The target was a DUF3303 domain-containing protein from a Flavobacteriaceae bacterium, possibly a single domain of it: MESVKMIWDFYGPNAEAIAKHHEKHVGEFAISECLETVTTGTSKIVDGHYMAFMIVPNEQVMHLREILKPHRGQRYFPEN

The starting binder was an antibody Fv: VH: EVQLVESGGGLVQPGGSLRLSCAASGFTVSDYEMHWVRQAPGQGLEWVAYIFPLFDSTSYADSVKGRFTISADTSKNTAYLQMNSLRAEDTAVYYCARLDVYRGRGDYPGGLAYWGQGTLVTVSS VL: DIQMTQSPSSLSASVGDRVTITCRASQSIYSPVAWYQQKPGKAPKLLIYSNSNLQSGVPSRFSGSRSGTDFTLTISSLQPEDFATYYCQQELGGGSGYTFGQGTKVEIK

Here is the predicted structure of the unmutated complex.
Amino acid sequence: MESVKMIWDFYGPNAEAIAKHHEKHVGEFAISECLETVTTGTSKIVDGHYMAFMIVPNEQVMHLREILKPHRGQRYFPEN
Amino acid sequence: EVQLVESGGGLVQPGGSLRLSCAASGFTVSDYEMHWVRQAPGQGLEWVAYIFPLFDSTSYADSVKGRFTISADTSKNTAYLQMNSLRAEDTAVYYCARLDVYRGRGDYPGGLAYWGQGTLVTVSS
Amino acid sequence: DIQMTQSPSSLSASVGDRVTITCRASQSIYSPVAWYQQKPGKAPKLLIYSNSNLQSGVPSRFSGSRSGTDFTLTISSLQPEDFATYYCQQELGGGSGYTFGQGTKVEIK
Repeated sequence: MESVKMIWDFYGPNAEAIAKHHEKHVGEFAISECLETVTTGTSKIVDGHYMAFMIVPNEQVMHLREILKPHRGQRYFPEN
Repeated sequence: EVQLVESGGGLVQPGGSLRLSCAASGFTVSDYEMHWVRQAPGQGLEWVAYIFPLFDSTSYADSVKGRFTISADTSKNTAYLQMNSLRAEDTAVYYCARLDVYRGRGDYPGGLAYWGQGTLVTVSS
Repeated sequence: DIQMTQSPSSLSASVGDRVTITCRASQSIYSPVAWYQQKPGKAPKLLIYSNSNLQSGVPSRFSGSRSGTDFTLTISSLQPEDFATYYCQQELGGGSGYTFGQGTKVEIK
């Protein structure tokens, strides 16, 4: 499945906690909207920079981007 | 194999316009961030712009905002740089490059792993 | 835009020497850095991405690291083919940019 990782970046000493809170928020949105094909998570970029993300199918990217206002996106390629 | 071929460079007068093309093969342009990077004669590299068509995002260096427009045509698998209101300081070799993307979790950026050989733009009276 | 300042601007070294090039970000320590090699008349070649990850096909004598706002490229044992100019680049520029450093020219004695 072709997908995009929608990303929210958070910076500073509280970045991890804020990213996890945001992940929870967008995860609850996905459940409430019955988005069965999305995945959420958080990741550390470097010390003091964390991201929250939602992996969405290509066909949903523009719709969800307008609603959730991610900071950026990346093409997502699953592991083998 | 991944290849990028730039074209459209040439001599243009100040105030003029040019459109550069970056023809891609071995991958689908809309799936990646496509970048333009320029290098004035005897000078260092200067990032110019990127487009990620699948996410409908673009960004420009301050030195070119309002004058340059990056775009992509998926049917031709080509990225473009429309350069308007050209100035002498825009004289440079213009490179097209593709940002690398890592499989799986993809938790950190790749670098600009694939480059064309460049096209020369000369802005002179 | 974040400024990336490289030092030194140029250096000369002998084959076998350990060479260190430093790139300093003007503000954010939260953006990773890539390193590129460029030889005259050629396009740049990616060496290191995300501070310390070696690009495929790049010799293991190249390494990268970060300490605070200082990012470092090291060549552990300089070879004749390493004569080139090296650039750092901020990869996820805060705001809009993928800013390059001004370059470091490495000359072999």

The site consisted mostly of strands and loops, along with a helix carrying R65. Target residues have no prefix here, binder residues carry H: or L: for the heavy or light chain, and numbering is sequential along each chain. CDR-H1 met R75 and F77, CDR-H2 lay against the helix and the stretch from P70 to R75, and CDR-H3 reached K5, S43 and F77. The light chain touched Y11, I45, H49 and R72, among others. All structures and binding outcomes below came from a predictive model, not from measurement.

Each trial was built on and compared with the parent sequence, the best design up to that point.

Trial 1 made the change H:L54→T in CDR-H2, where the leucine rested against V4 and N58. It was predicted to be neutral and was not kept. Threonine still touched V4 but not N58, suggesting that the N58 contact contributed little.

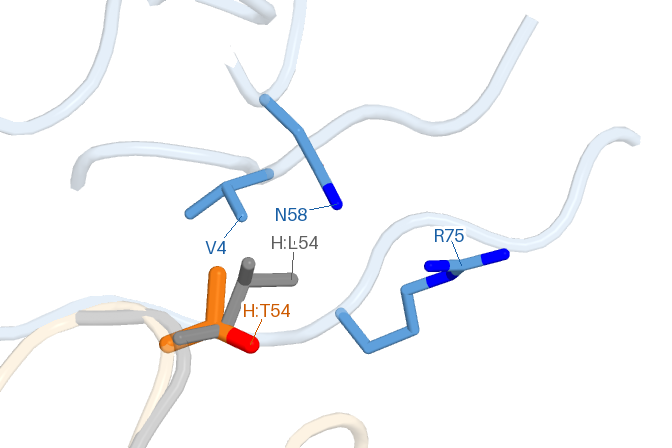
H:L54→T beside V4, N58 and R75, with the old side chain in gray, the new one in orange and target residues in blue. Here and below, any dashes link polar atoms that lie close in one sampled model; the discussion ignores those that don't recur across predictions.

Trial 2 combined H:D31→R in CDR-H1 with H:F55→Y in CDR-H2. The aspartate formed a salt bridge with R75, and the phenylalanine lay against V61, R65, P70, R72 and G73. Predicted affinity fell sharply, and the parent sequence stayed. The model could not place this binder reliably, so there were no new contacts to inspect. Repulsion between the arginine and R75 was plausible, as was a cost for burying the tyrosine hydroxyl, but neither change was isolated.

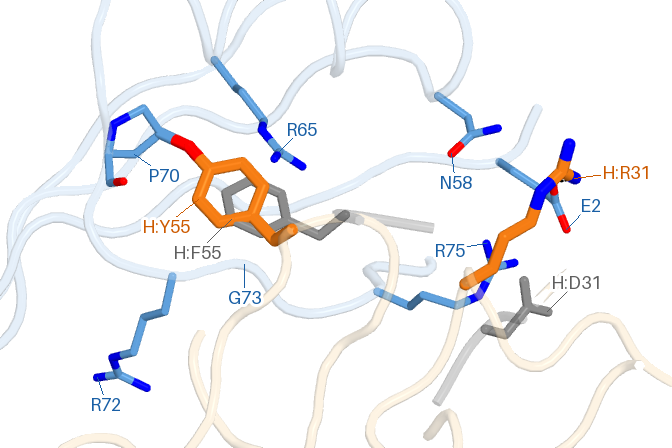
H:D31→R and H:F55→Y, with target residues including R65, P70, R72 and R75.

Trial 3 tested H:D56→Q in CDR-H2. The aspartate touched M62 and met R65 through both a salt bridge and a backbone hydrogen bond. Predicted affinity was about unchanged, and the change was set aside. Glutamine preserved everything except the salt bridge, so that charge pair appeared dispensable.

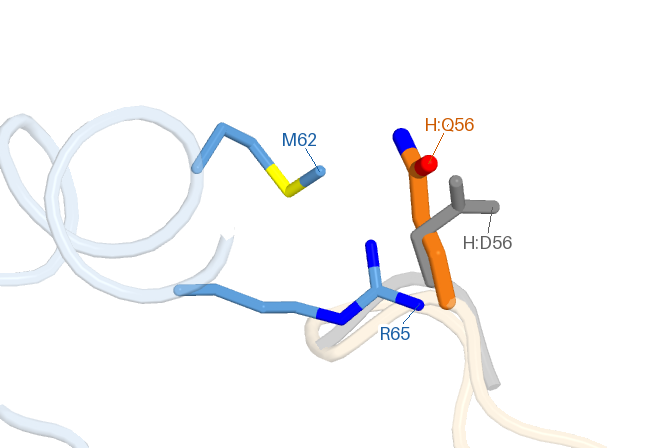
H:D56→Q next to M62 and R65.

Trial 4 introduced H:F55→L, replacing the ring that lay between the helix and P70, R72 and G73. The change was predicted to strengthen binding and entered the parent sequence. Leucine still touched R65 and R72 and now reached V4 and M6. A backbone hydrogen bond to R65 formed at H:L54, while those from H:55 and H:D56 disappeared. The smaller, branched side chain may have let the loop settle more comfortably against this hydrophobic patch.

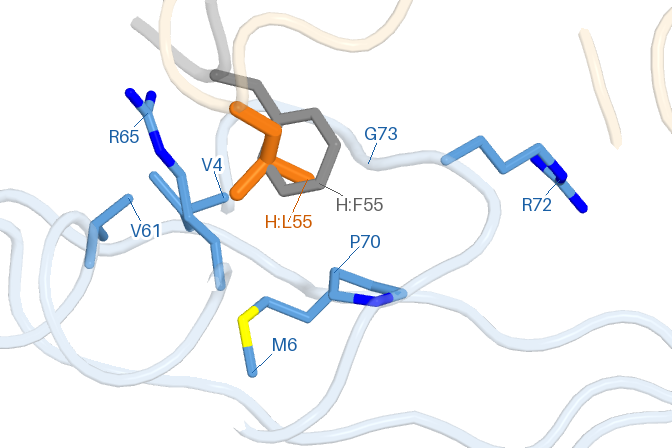
H:F55→L among V4, M6, V61, R65, P70, R72 and G73.

Trial 5 paired L:Y30→S in CDR-L1 with L:L92→G in CDR-L3. The tyrosine covered Y11, G12 and G48 and made a backbone hydrogen bond to H49. The leucine touched H49 and R72, with a backbone hydrogen bond to Y11. By the model, the variant was less likely to bind, and it was dropped. Serine contacted K44 and I45 instead, and glycine made only a backbone hydrogen bond to R72. Removing two bulky side chains probably cost packing that these contacts could not replace.

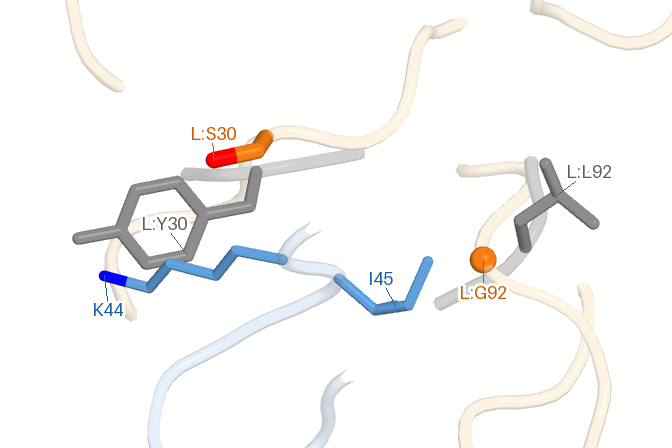
L:Y30→S and L:L92→G with K44 and I45, the old binder overlaid on the new pose.

Trial 6 made H:L54→Y together with H:D107→R in CDR-H3. The leucine touched V4 and bonded to R65 through its backbone, while the aspartate hydrogen-bonded to S43. The pair was predicted to be deleterious and was not kept. Tyrosine added hydrogen bonds to N58 and R75, and arginine exchanged S43 for a backbone bond to K5. CDR-H3 gained further bonds, but the light chain lost contacts with V46 and Y11. These mixed effects did not clearly explain the result.

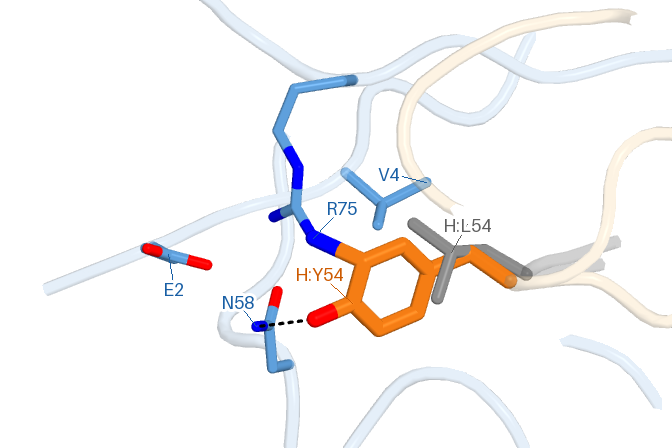
H:L54→Y near E2, V4, N58 and R75.

Trial 7 combined H:D107→N, at the S43 contact, with L:Y30→S, at the ring covering Y11, G12 and G48. Predicted affinity fell, leaving the parent sequence in place. The binder shifted, bringing asparagine to Y76 and F77 and serine to K44 and I45, while H:D31 came close to the like-charged E2. Either change could have loosened the original pose.

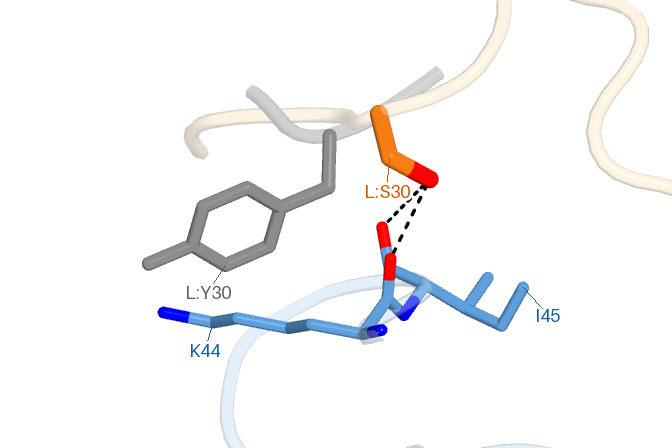
L:Y30→S with K44 and I45, the old binder superimposed on the new pose.

Trial 8 changed that same tyrosine alone, with L:Y30→L. The model made this variant far less likely to bind, and it was discarded. No dependable pose emerged. Hydrophobicity alone was apparently insufficient, perhaps because a flat ring fitted the backbone exposed at G12 and G48 better than a branched side chain could.

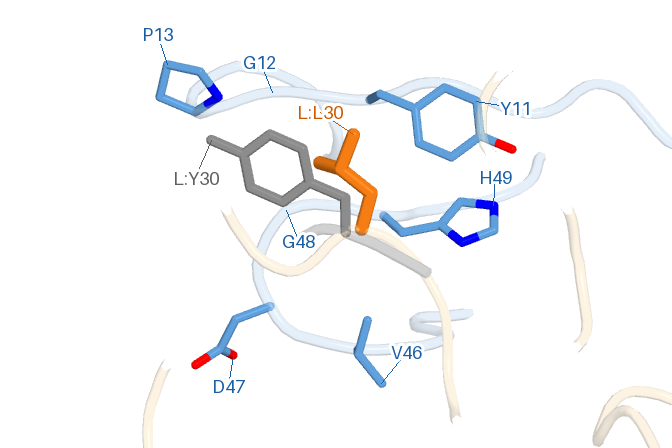
L:Y30→L beside Y11, G12, G48, H49 and their neighbours.

Trial 9 introduced H:Y102→F in CDR-H3 and L:S96→R in CDR-L3. Neither old residue touched the target consistently. Predicted affinity rose, and both changes were carried forward. The arginine lay against H71 and hydrogen-bonded to its backbone, whereas the phenylalanine still had no stable contact. The longer reach of arginine offered one explanation, although an indirect effect of H:F102 could not be excluded.

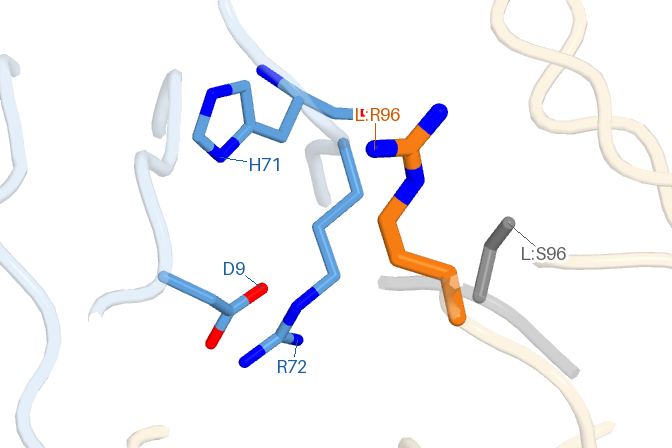
L:S96→R with D9, H71 and R72.

Trial 10 tested H:G106→S in CDR-H3, where the glycine only grazed K5 and Q74. It was predicted to weaken binding and was dropped. Serine grazed the same residues, so the contacts gave no explanation. The loop may have needed a backbone shape that glycine adopts more easily.

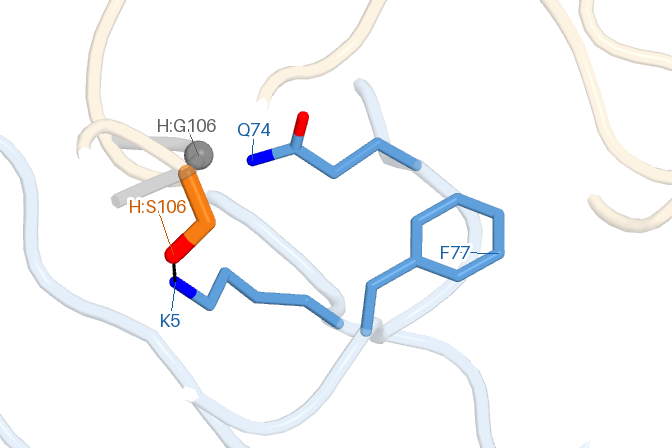
H:G106→S near K5, Q74 and F77.

Trial 11 applied L:Y30→S by itself, at the contact with Y11, G12, G48 and H49. Predicted affinity fell steeply, and the parent sequence was retained. Serine touched G48 and hydrogen-bonded to the D47 backbone but no longer covered Y11 or G12. Together with the leucine result, this pointed to a need for the broad surface of the ring.

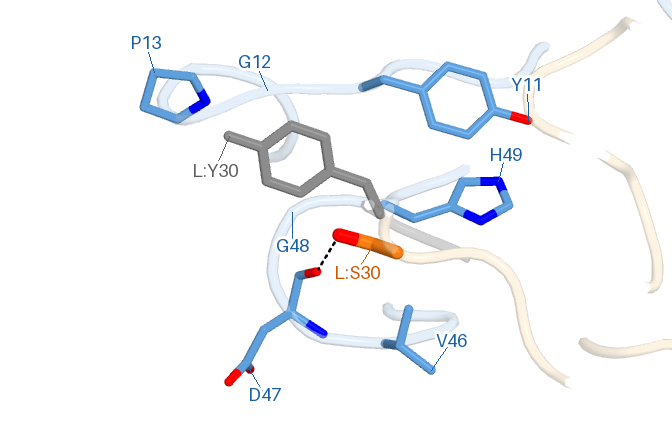
L:Y30→S with target residues including Y11, G12, D47, G48 and H49.

Trial 12 paired H:D107→Y with L:N51→I in CDR-L2. In this parent sequence the aspartate bonded to S43 and also formed a salt bridge with K5, while the asparagine just brushed V46. The combination was predicted to be neutral and was not adopted. Tyrosine lay against I45, M51, R72 and Q74, and isoleucine against V46. The added packing may have offset the lost polar interactions and the loss of contact between H:Y108 and I45.

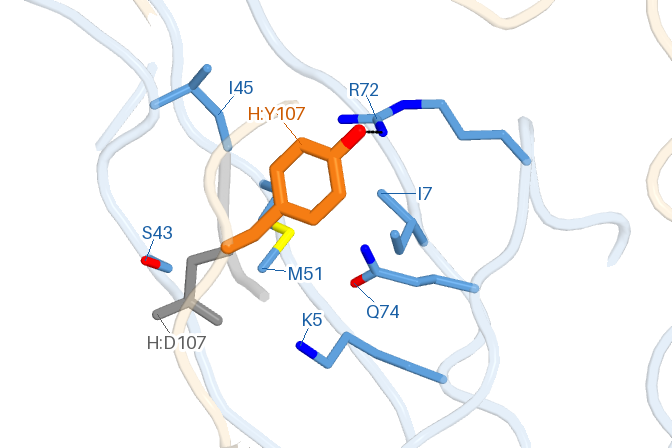
H:D107→Y among K5, I7, S43, I45, M51, R72 and Q74.

Trial 13 made L:L92→G alone. The leucine rested on H49 and R72, with its backbone bonded to Y11. The change was predicted to be strongly deleterious and was discarded. Glycine hardly reached Y11 or H49, although L:R96 gained a contact with Y11. Lost packing and a more flexible CDR-L3 were both plausible causes.

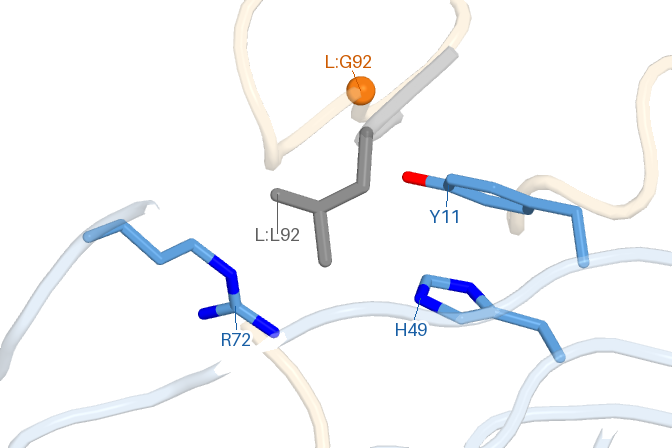
L:L92→G beside Y11, H49 and R72.

Trial 14 combined H:S57→Y in CDR-H2 with H:R105→S in CDR-H3. The old serine hydrogen-bonded to the H71 backbone, and the arginine had no lasting contact. By the model, this variant was more likely to bind, and it became the parent sequence. Tyrosine spread across R65, P70, H71 and R72 and bonded to the P70 backbone. H:S105 touched F53 and made a backbone hydrogen bond to K5, while H:G104 and H:G106 gained backbone bonds to K5 and S43, respectively. H:E33 formed a salt bridge with R72, though H:L55 left V4 and M6. The ring probably added useful packing, and removing a positive charge may have eased the approach to K5, but their shares were not separated.

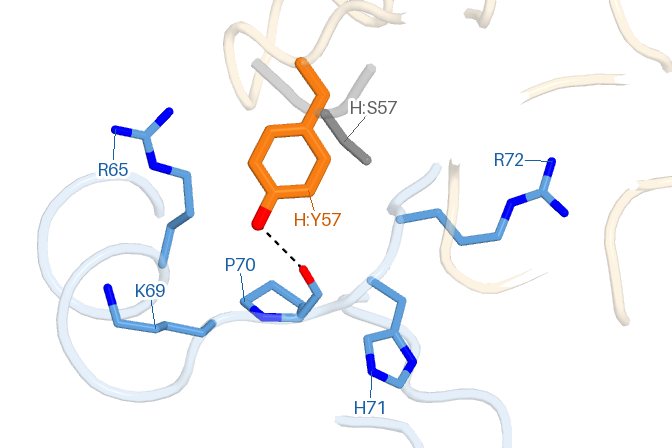
H:S57→Y with R65, K69, P70, H71 and R72.

Trial 15 tested H:D31→E with L:N51→E. The aspartate was paired with R75, and the asparagine by then rested against V46. The changes were predicted to weaken binding greatly and were not kept. H:E31 preserved the salt bridge and bonded to N58 but sat near the negative E2, while L:E51 scarcely touched V46. The salt bridge between H:E33 and R72 was lost, as were CDR-H3 bonds to P78 and K5. Repulsion from E2, a charge beside hydrophobic V46, or both could have been responsible.

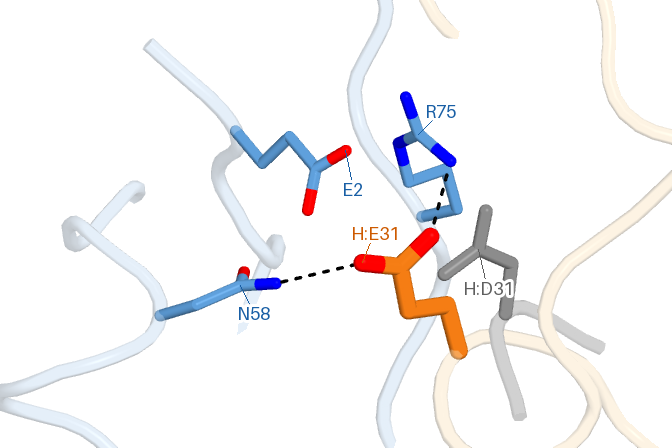
H:D31→E near E2, N58 and R75.

The best design overall came from trial 14: VH: EVQLVESGGGLVQPGGSLRLSCAASGFTVSDYEMHWVRQAPGQGLEWVAYIFPLLDYTSYADSVKGRFTISADTSKNTAYLQMNSLRAEDTAVYYCARLDVFRGSGDYPGGLAYWGQGTLVTVSS VL: DIQMTQSPSSLSASVGDRVTITCRASQSIYSPVAWYQQKPGKAPKLLIYSNSNLQSGVPSRFSGSRSGTDFTLTISSLQPEDFATYYCQQELGGGRGYTFGQGTKVEIK

It carried H:F55→L, H:S57→Y, H:Y102→F, H:R105→S and L:S96→R. By the model, it was far more likely to bind than the starting design, and its interface was predicted with confidence.

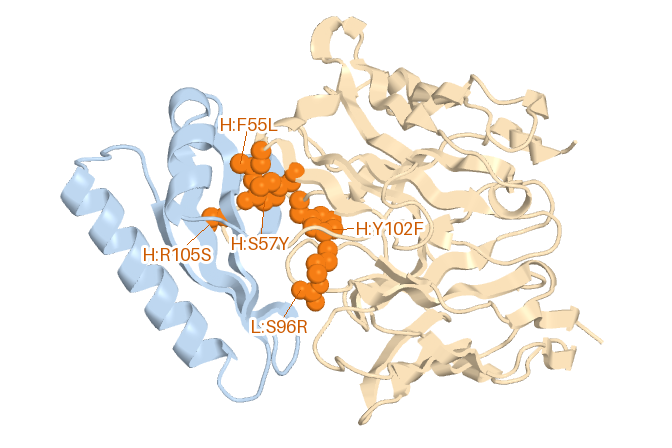
The whole final complex, with the target in pale blue, the binder in pale orange and side chains that differ from the start as orange spheres.

On the light chain, the predictions most clearly favored tyrosine at L:30, over Y11, G12 and G48. They also preferred leucine to glycine at L:92, although neither that leucine nor L:R96 was among the contacts of the final model. On the heavy chain, they favored leucine over phenylalanine at H:55 and glycine over serine at H:106. Tyrosine at H:57 with serine at H:105, and arginine at L:96 with phenylalanine at H:102, were supported only as pairs.

The modelled interface also matched acidic side chains to the target's arginines, with H:D31 at R75 and both H:E33 and L:E91 at R72. The CDR-H3 backbone bonded to K5, S43 and F77, and the H:Y108 ring covered D9, I45, H49 and M51, though most of these positions were never varied. Threonine at H:54 and glutamine at H:56 were tolerated in the starting design. The predictions argued against leucine or serine at L:30, glycine at L:92 and serine at H:106. On the weaker evidence of paired changes, they also argued against longer charged side chains at H:31 and a negative charge at L:51, beside V46.